The target was the CipC-like antibiotic response protein.

Target sequence: MAWGWDESDEAHQKVYGQEKHEGKLSHELIAGAASFEAMKAWEDRQRKEGKSVKHSFAKEAISGIVGSQIDRLVETKGLDAMDAHKAKKHAEENAHEMYNEHYGRHGEEYDPSRYARHERFEGR

Starting nanobody, numbered sequentially along the chain: QVQLVESGGGLVQPGGSLRLSCAASGRLFDEDFVNWVRQPPGKGLEWVSGIDNDNGDAVYADSVEGRFTIIRDNDKKMVYLQMTSLKTEDTAVYYCAKDLFGSSSGYGGLDSEGQGTQVTVSS

Structure prediction before any mutation:
């Protein structure tokens, strides 16, 4: 399964948006969902602050958010410790790739005043 | 190698304030990024805030924005979390950690070397 914005968006809708999944979720699905949520939360915060941020700092912040989301999902969705570890590793890697693909292409910093909010977050 | 010691927790009423401290023990504090995370009762870890050691840039989780301020004192190698307008949902054990996830190549788990500091918000 390819990771990236499309797959993470789909995972996010399944995990966060509908709540009709009572069954077990794979660590990949949880990782994708957490990655998307982390990116959205991070960008909304940056836009609210209105300041530029170093890409290295942004990735650390995103990693913090994604780790917290994974731990919460693991607790509520029933993953064991090994699956939780795999989910965190995949989510961090996926989120960093998503960041590089969309935000990291321009210079050393992300400046929210120079770029539109990610189109995938419209209506979210 | 480097140990971080949390302190300053306590029992406060909703709307109250509290300042947590994070001290590096025994060594120079050499990390570029310091985080606060918390664990509410019976729940997983939640990242709260982070600060870039080089330039003081700070970032906050949405749940604490506008209420918490992360502060760095480079001379003393201390990081603080100033909490205001506390809510019952802020009840948690709070930990500080350096480079929570490290490089882009992997997620390192939070190493709970410290005991954390308990914050309880109740009327």
């Amino acid at each position: 399964m390819a990771w990236g914005w499309d797959e993470s968006d789909e995972a996010h809708q399944k995990v966060y948006g509908q709540e009709k999944h009572e069954g077990k979720l794979s660590h990949e699905l949880i990782a994708g969902a957490a990655s998307f949520e982390a990116m959205k939360a991070w960008e909304d915060r940056q836009r609210k602050e209105g300041k530029s941020v170093k890409h290295s700092f942004a990735k650390e912040a995103i990693s913090g958010i994604v780790g917290s989301q994974i731990d919460r999902l693991v607790e509520t969705k029933g993953l064991d410790a090994m699956d939780a570890h795999k989910a965190k590793k995949h989510a961090e890697e996926n989120a960093h790739e998503m960041y590089n693909e969309h935000y990291g292409r321009h210079g050393e910093e992300y400046d929210p005043s120079r770029y539109a909010r990610h189109e995938r977050f419209e209506g979210r | 190698q480097v140990q971080l010691v949390e302190s300053g927790g306590g029992l406060v009423q909703p709307g109250g304030s509290l300042r947590l401290s994070c001290a590096a023990s025994g060594r120079l504090f050499d990390e570029d990024f310091v985080n606060w995370v918390r664990q509410p009762p019976g729940k997983g870890l939640e990242w709260v805030s982070g600060i870039d050691n080089d330039n003081g840039d700070a970032v906050y989780a949405d749940s604490v924005e506008g209420r918490f301020t992360i502060i760095r004192d480079n001379d003393k190698k201390m990081v603080y979390l100033q909490m205001t307008s506390l809510k019952t949902e802020d009840t948690a054990v709070y930990y500080c950690a350096k480079d929570l996830f490290g490089s882009s190549s992997g997620y390192g788990g939070l190493d709970s070397e410290g005991q954390g500091t308990q914050v309880t918000v109740s009327s």

All structures and outcomes were predicted by computation, and none was measured experimentally.

## Round 1: Gly108

With arginine in place of Gly108, the binder was predicted to underperform the starting design, which served as the baseline. The glycine, in the third binding loop (CDR3), had made no consistent target contact, and the variant could not be placed reliably on the target. A long, charged side chain may have lacked room there, or the loop may have needed glycine's flexibility.

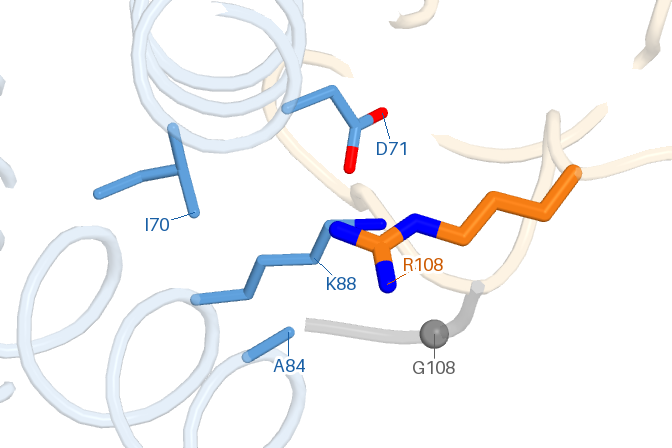
Arginine (orange) in place of Gly108 (gray), overlaid on the baseline pose, with target Ile70, Asp71, Ala84 and Lys88 in blue. Dashes in these pictures mark polar contacts in a single prediction; only those that persist from model to model count as bonds in the text.

## Round 2: Ala58

Phenylalanine in place of Ala58 weakened the predicted interaction. The binder's alanine had only grazed target Phe57, and no dependable complex emerged after the swap. Although neighbouring aromatic rings can stack favorably, this position probably could not accommodate a ring.

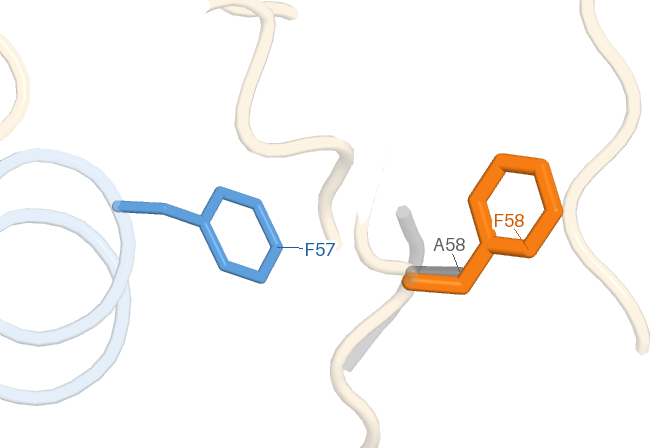
Phenylalanine in place of Ala58, overlaid on the baseline pose, with target Phe57.

## Round 3: Leu100

Predicted binding worsened with histidine in place of Leu100. This CDR3 leucine had lightly touched Gly64 on a target helix, whereas the variant's placement was uncertain. Glycine leaves a helix backbone exposed, and a flexible hydrocarbon side chain may have suited that surface better than a rigid, polar ring.

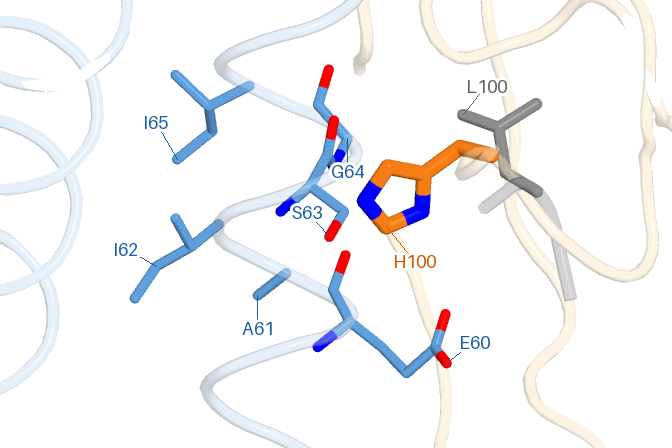
Histidine in place of Leu100, overlaid on the baseline pose, with target residues Glu60 through Ile65.

## Round 4: Gly50

The variant with tyrosine in place of Gly50 ranked below the baseline in the predictions. The glycine, at the start of the binder's second loop (CDR2), had no lasting contact with the target, and the variant found no convincing binding mode. A bulky ring may have crowded the nearby binder residues Trp47 and Val59, both of which lay against the target.

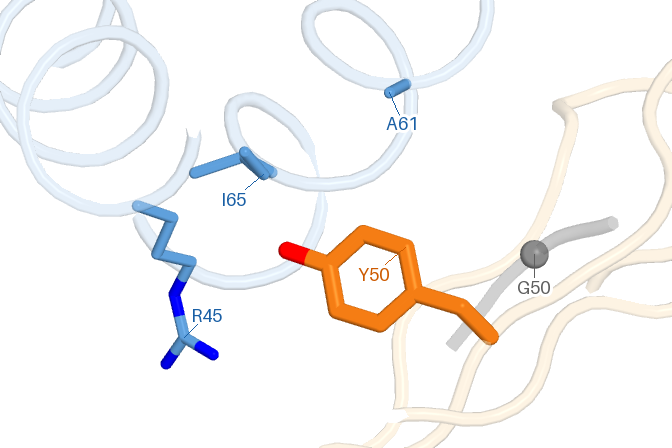
Tyrosine in place of Gly50, with target Arg45, Ala61 and Ile65.

## Round 5: Ile51

The effect of asparagine in place of Ile51 was a weaker modelled interaction. The isoleucine had merely brushed target Phe57, and the new contacts could not be assigned with confidence. This position usually faces into the nanobody fold, so a polar amide may have undermined the hydrophobic support for CDR2.

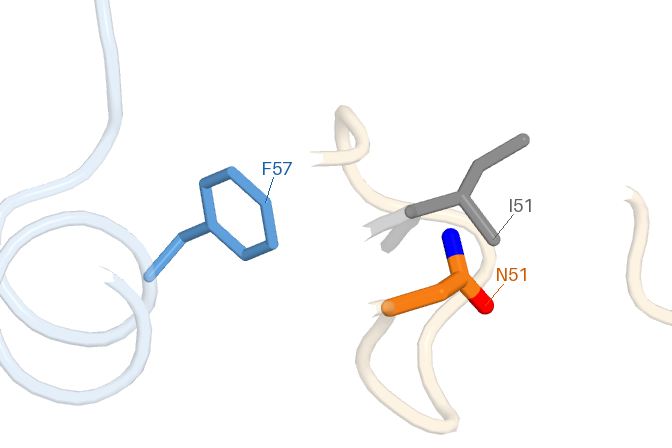
Asparagine in place of Ile51, with target Phe57.

## Round 6: Phe33

Binding was expected to worsen with tyrosine in place of Phe33. The phenylalanine, in the binder's first loop, had rested against target Phe57 and Glu60, but the variant had no well-defined position on the target. Since tyrosine adds only a hydroxyl, the result suggested a snug site with little tolerance for extra length or polarity.

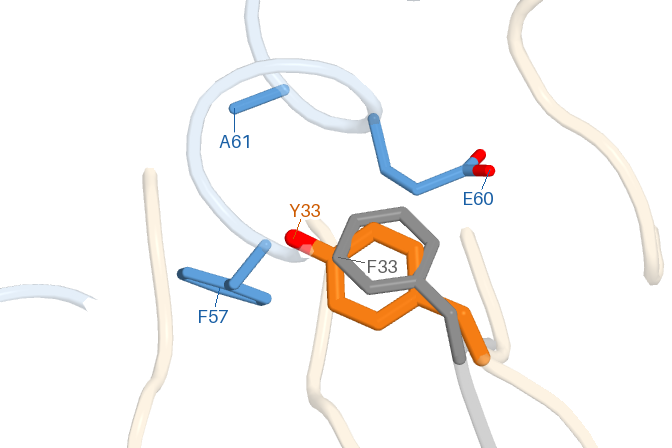
Tyrosine in place of Phe33, overlaid on the baseline pose, with target Phe57, Glu60 and Ala61.

## Round 7: Gly102

Against the baseline, phenylalanine in place of Gly102 was computed to underperform. This CDR3 glycine had made no persistent target contact, and the variant gave no trustworthy complex. The cost may have come from crowding or from restricting the loop's backbone.

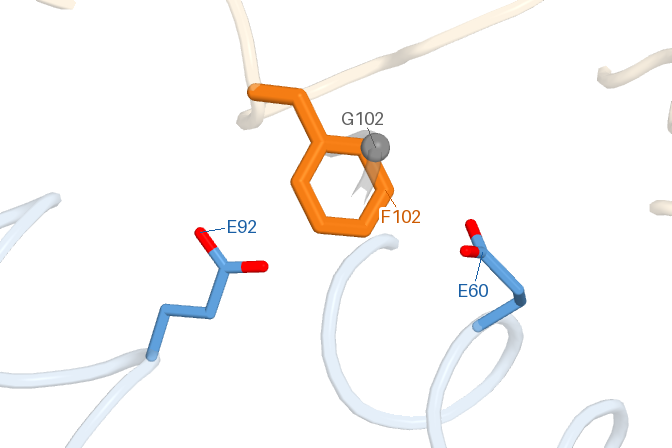
Phenylalanine in place of Gly102, overlaid on the baseline pose, with target Glu60 and Glu92.

## Round 8: Asp52

Leucine in place of Asp52 weakened the computed interaction. The CDR2 aspartate had formed a salt bridge with Lys54, in a target loop, and had also leaned on target Phe57. The variant could not be positioned with confidence. Leucine is similar in size but uncharged, so loss of the pairing with lysine was a likely cause.

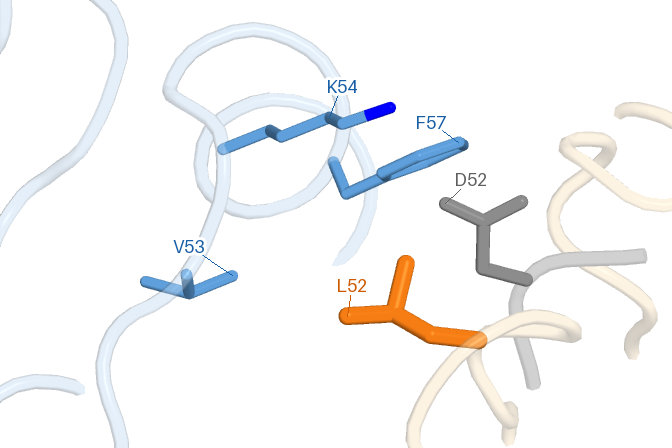
Leucine in place of Asp52, with target Val53, Lys54 and Phe57.

## Round 9: Gly102

Modelled binding declined with tyrosine in place of Gly102. The binder's glycine had no regular target contact to lose, yet the complex again became uncertain. Phenylalanine and tyrosine both fared worse here, which pointed to ring bulk or lost backbone freedom more than to the hydroxyl.

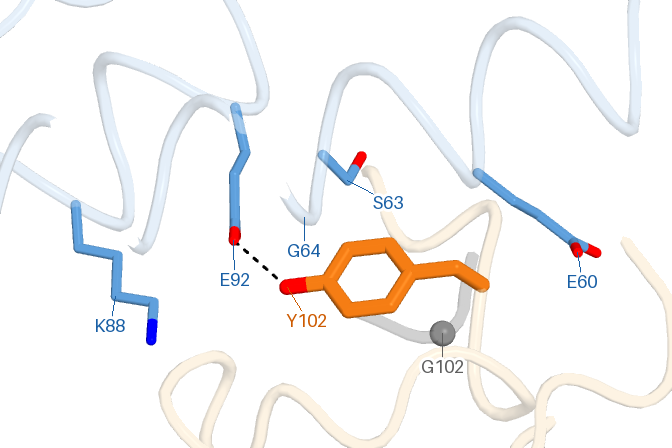
Tyrosine in place of Gly102, with target Glu60, Ser63, Gly64, Lys88 and Glu92.

## Round 10: Phe101

Aspartate in place of Phe101 was predicted to fall short of the baseline. The CDR3 ring had lain against Ser63, Gly67 and Glu92 on the target's helices, and no reliable arrangement was found without it. Aspartate offered much less packing surface, and its charge may also have been repelled by target Glu92.

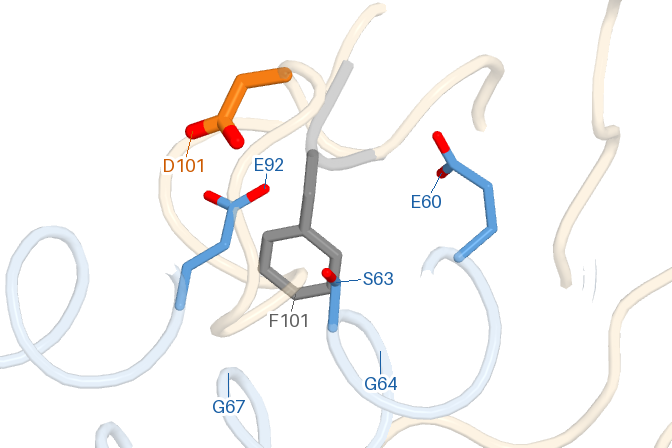
Aspartate in place of Phe101, overlaid on the baseline pose, with target Glu60, Ser63, Gly64, Gly67 and Glu92.

## Round 11: Phe101

Proline in place of Phe101 made the predicted interaction weaker. This swap also removed the ring that had covered target Ser63, Gly67 and Glu92, and it left the binder's orientation unresolved. Proline is uncharged, so lost aromatic packing was the simplest explanation for both swaps at this position, although proline may additionally have distorted the loop.

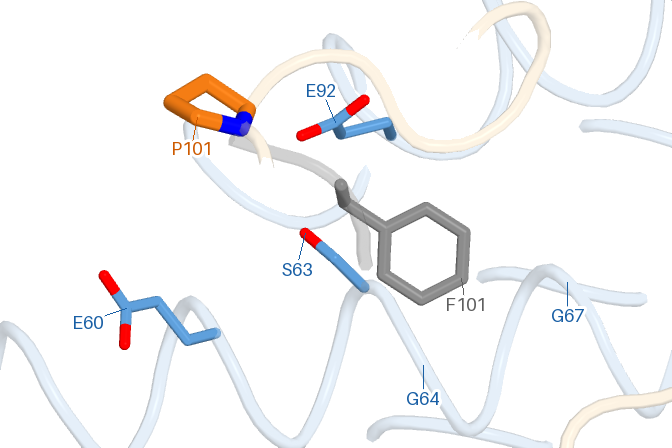
Proline in place of Phe101, with target Glu60, Ser63, Gly64, Gly67 and Glu92.

## Round 12: Asn53

Predicted binding improved greatly with isoleucine in place of Asn53, and this variant replaced the starting design as the baseline. Neither side chain at this CDR2 position touched the target consistently, so the contacts did not explain the gain. One possibility was that the branched, hydrophobic residue steadied the loop between binder Asp52 and Asp54, which both paired with target Lys54.

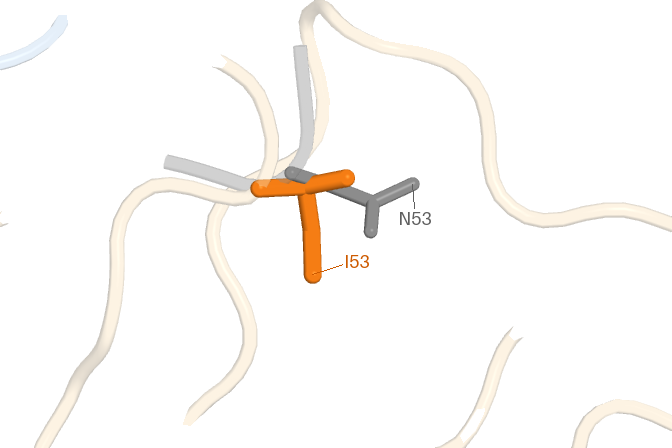
Isoleucine in place of Asn53, with no target residue near enough to be drawn.

## Round 13: Ser105

Tyrosine in place of Ser105 was predicted to outperform the baseline by a wide margin, and it was carried forward with Ile53. The CDR3 serine had only skimmed target His85 and Lys89, whereas the tyrosine settled against target Gly64 and Gly67. These glycines, about a helical turn apart, probably offered a shallow surface suited to a flat ring.

The binder also shifted on the target. Its Phe33 gained contact with target Ser56, and its Asn35 formed a hydrogen bond to target Glu60. The backbone hydrogen bond of binder Leu45 moved from target Lys88 to Asp71, and binder Tyr107 lost its packing against that lysine. The gain may therefore have reflected the repositioning as well as the ring's own contacts.

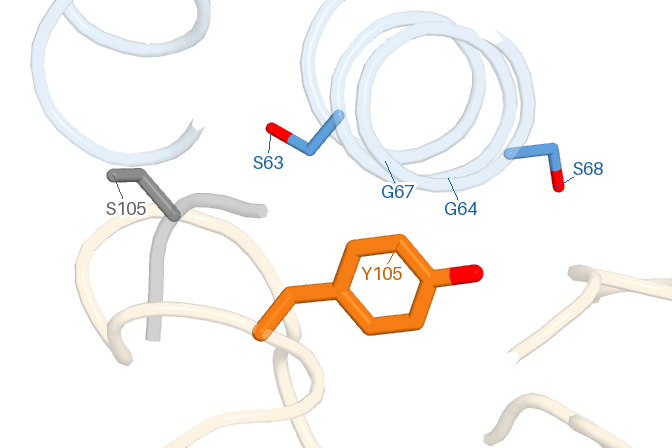
Tyrosine in place of Ser105, with the earlier binder overlaid on the new pose beside target Ser63, Gly64, Gly67 and Ser68.

## Round 14: Gly106

Arginine in place of Gly106 left the predicted strength of the interaction about the same and was not retained. The CDR3 glycine had made only marginal contact with target Lys88. The arginine lay against target Glu92, formed a salt bridge with it and made a backbone hydrogen bond to target His85, while binder Asp62 gained a salt bridge with target Arg72. However, backbone hydrogen bonds were lost between binder Leu45, Trp47 and Gly102 and target Asp71, Ser68 and Glu92, respectively. The gains and losses appeared to cancel.

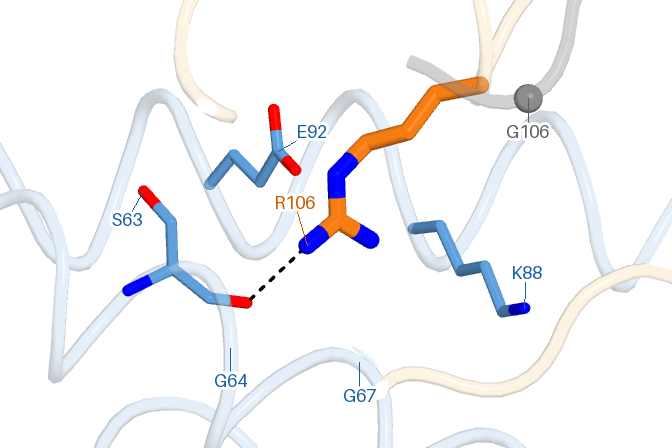
Arginine in place of Gly106, with the earlier binder overlaid on the new pose beside target Ser63, Gly64, Gly67, Lys88 and Glu92.

## Round 15: Ile51

Computed binding held roughly steady with valine in place of Ile51, and the baseline kept its isoleucine. Both side chains made only glancing contact with target Phe57. Taken with the poorer result for asparagine, this suggested that hydrophobic character mattered more here than exact size.

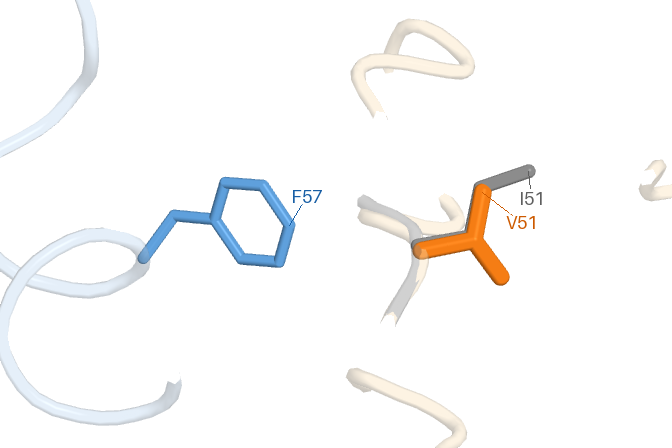
Valine in place of Ile51, with target Phe57.

## Round 16: Ser104

Alanine in place of Ser104 approximately matched the baseline in the predictions and was not adopted. The CDR3 serine had just reached target Glu92, and the alanine lightly touched target His85, Lys89 and Glu92, so the hydroxyl seemed dispensable. Elsewhere, binder Tyr105 lost its packing against target Gly64 and Gly67, as did binder Tyr107 against target His85. The absence of a clear penalty cautioned against attributing the benefit of Tyr105 solely to its contact with those glycines.

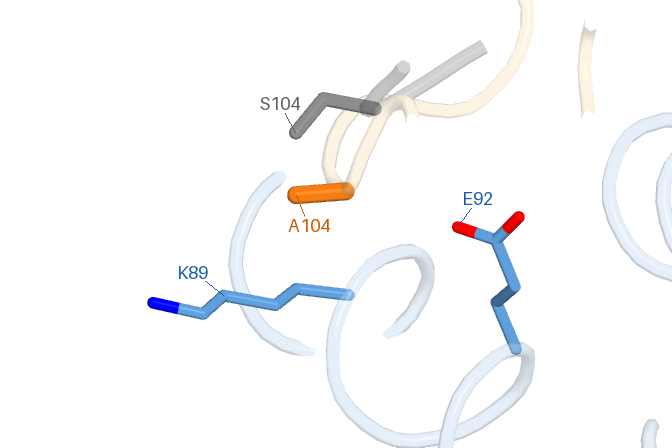
Alanine in place of Ser104, with target Lys89 and Glu92.

## Round 17: Val59

Tyrosine in place of Val59 sharply weakened the modelled interaction and was discarded. The binder's valine had fitted against Phe57 and Ala61 on a target helix, whereas the variant yielded no credible binding geometry. The much larger ring probably overfilled a space suited to a compact hydrophobic side chain.

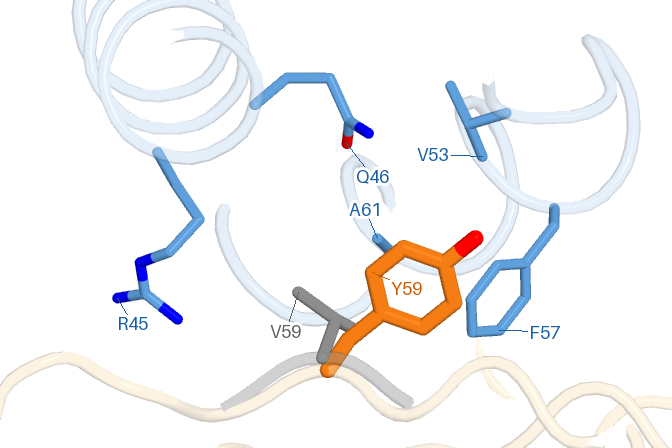
Tyrosine in place of Val59, overlaid on the baseline pose, with target Arg45, Gln46, Val53, Phe57 and Ala61.

## Final design and target preferences

The best design carried isoleucine in place of Asn53 and tyrosine in place of Ser105. It ranked far above the start in predicted binding, and its interface was modelled with moderate confidence.

Final sequence: QVQLVESGGGLVQPGGSLRLSCAASGRLFDEDFVNWVRQPPGKGLEWVSGIDIDNGDAVYADSVEGRFTIIRDNDKKMVYLQMTSLKTEDTAVYYCAKDLFGSSYGYGGLDSEGQGTQVTVSS

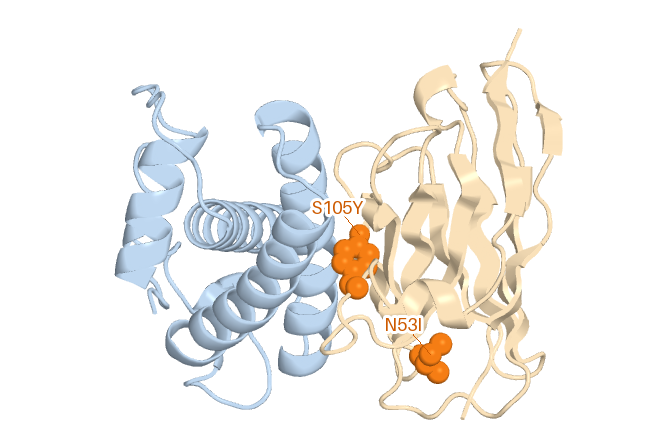
The whole final complex, with the target in pale blue, the binder in pale orange and the altered side chains, Ile53 and Tyr105, as orange spheres.

The predictions favored aromatic and compact hydrophobic side chains along the target's helical surface from Ser56 to Gly67. Binder Phe33 covered target Ser56, Phe57 and Glu60, and binder Val59 met target Phe57 and Ala61. Binder Trp47 and Tyr105 lay over the patch formed by target Gly64, Ile65 and Gly67. Phenylalanine was preferred at binder position 101, where it contacted target His96 in the final model. Behind the contact surface, the predictions favored isoleucine at binder position 53 and either isoleucine or valine at 51.

Around this core, the models favored acidic side chains facing basic ones: binder Asp52 and Asp54 paired with target Lys54, and binder Glu65 with target Arg45. Target Glu60 took a hydrogen bond from binder Asn35 and backbone hydrogen bonds from binder Leu100 and Phe101. The nanobody framework added backbone hydrogen bonds through Gly44, Leu45, Trp47 and Tyr60. Many of these residues were never varied, so their roles rested on the modelled structure alone.

The predictions disfavored bulky replacements at binder Gly50, Ala58, Gly102, Gly108 and especially Val59, as well as more polar ones at Phe33, Ile51 and Leu100. They also argued against removing the charge of binder Asp52 or the ring of Phe101. Added salt bridges brought no predicted advantage when backbone hydrogen bonds were lost in exchange.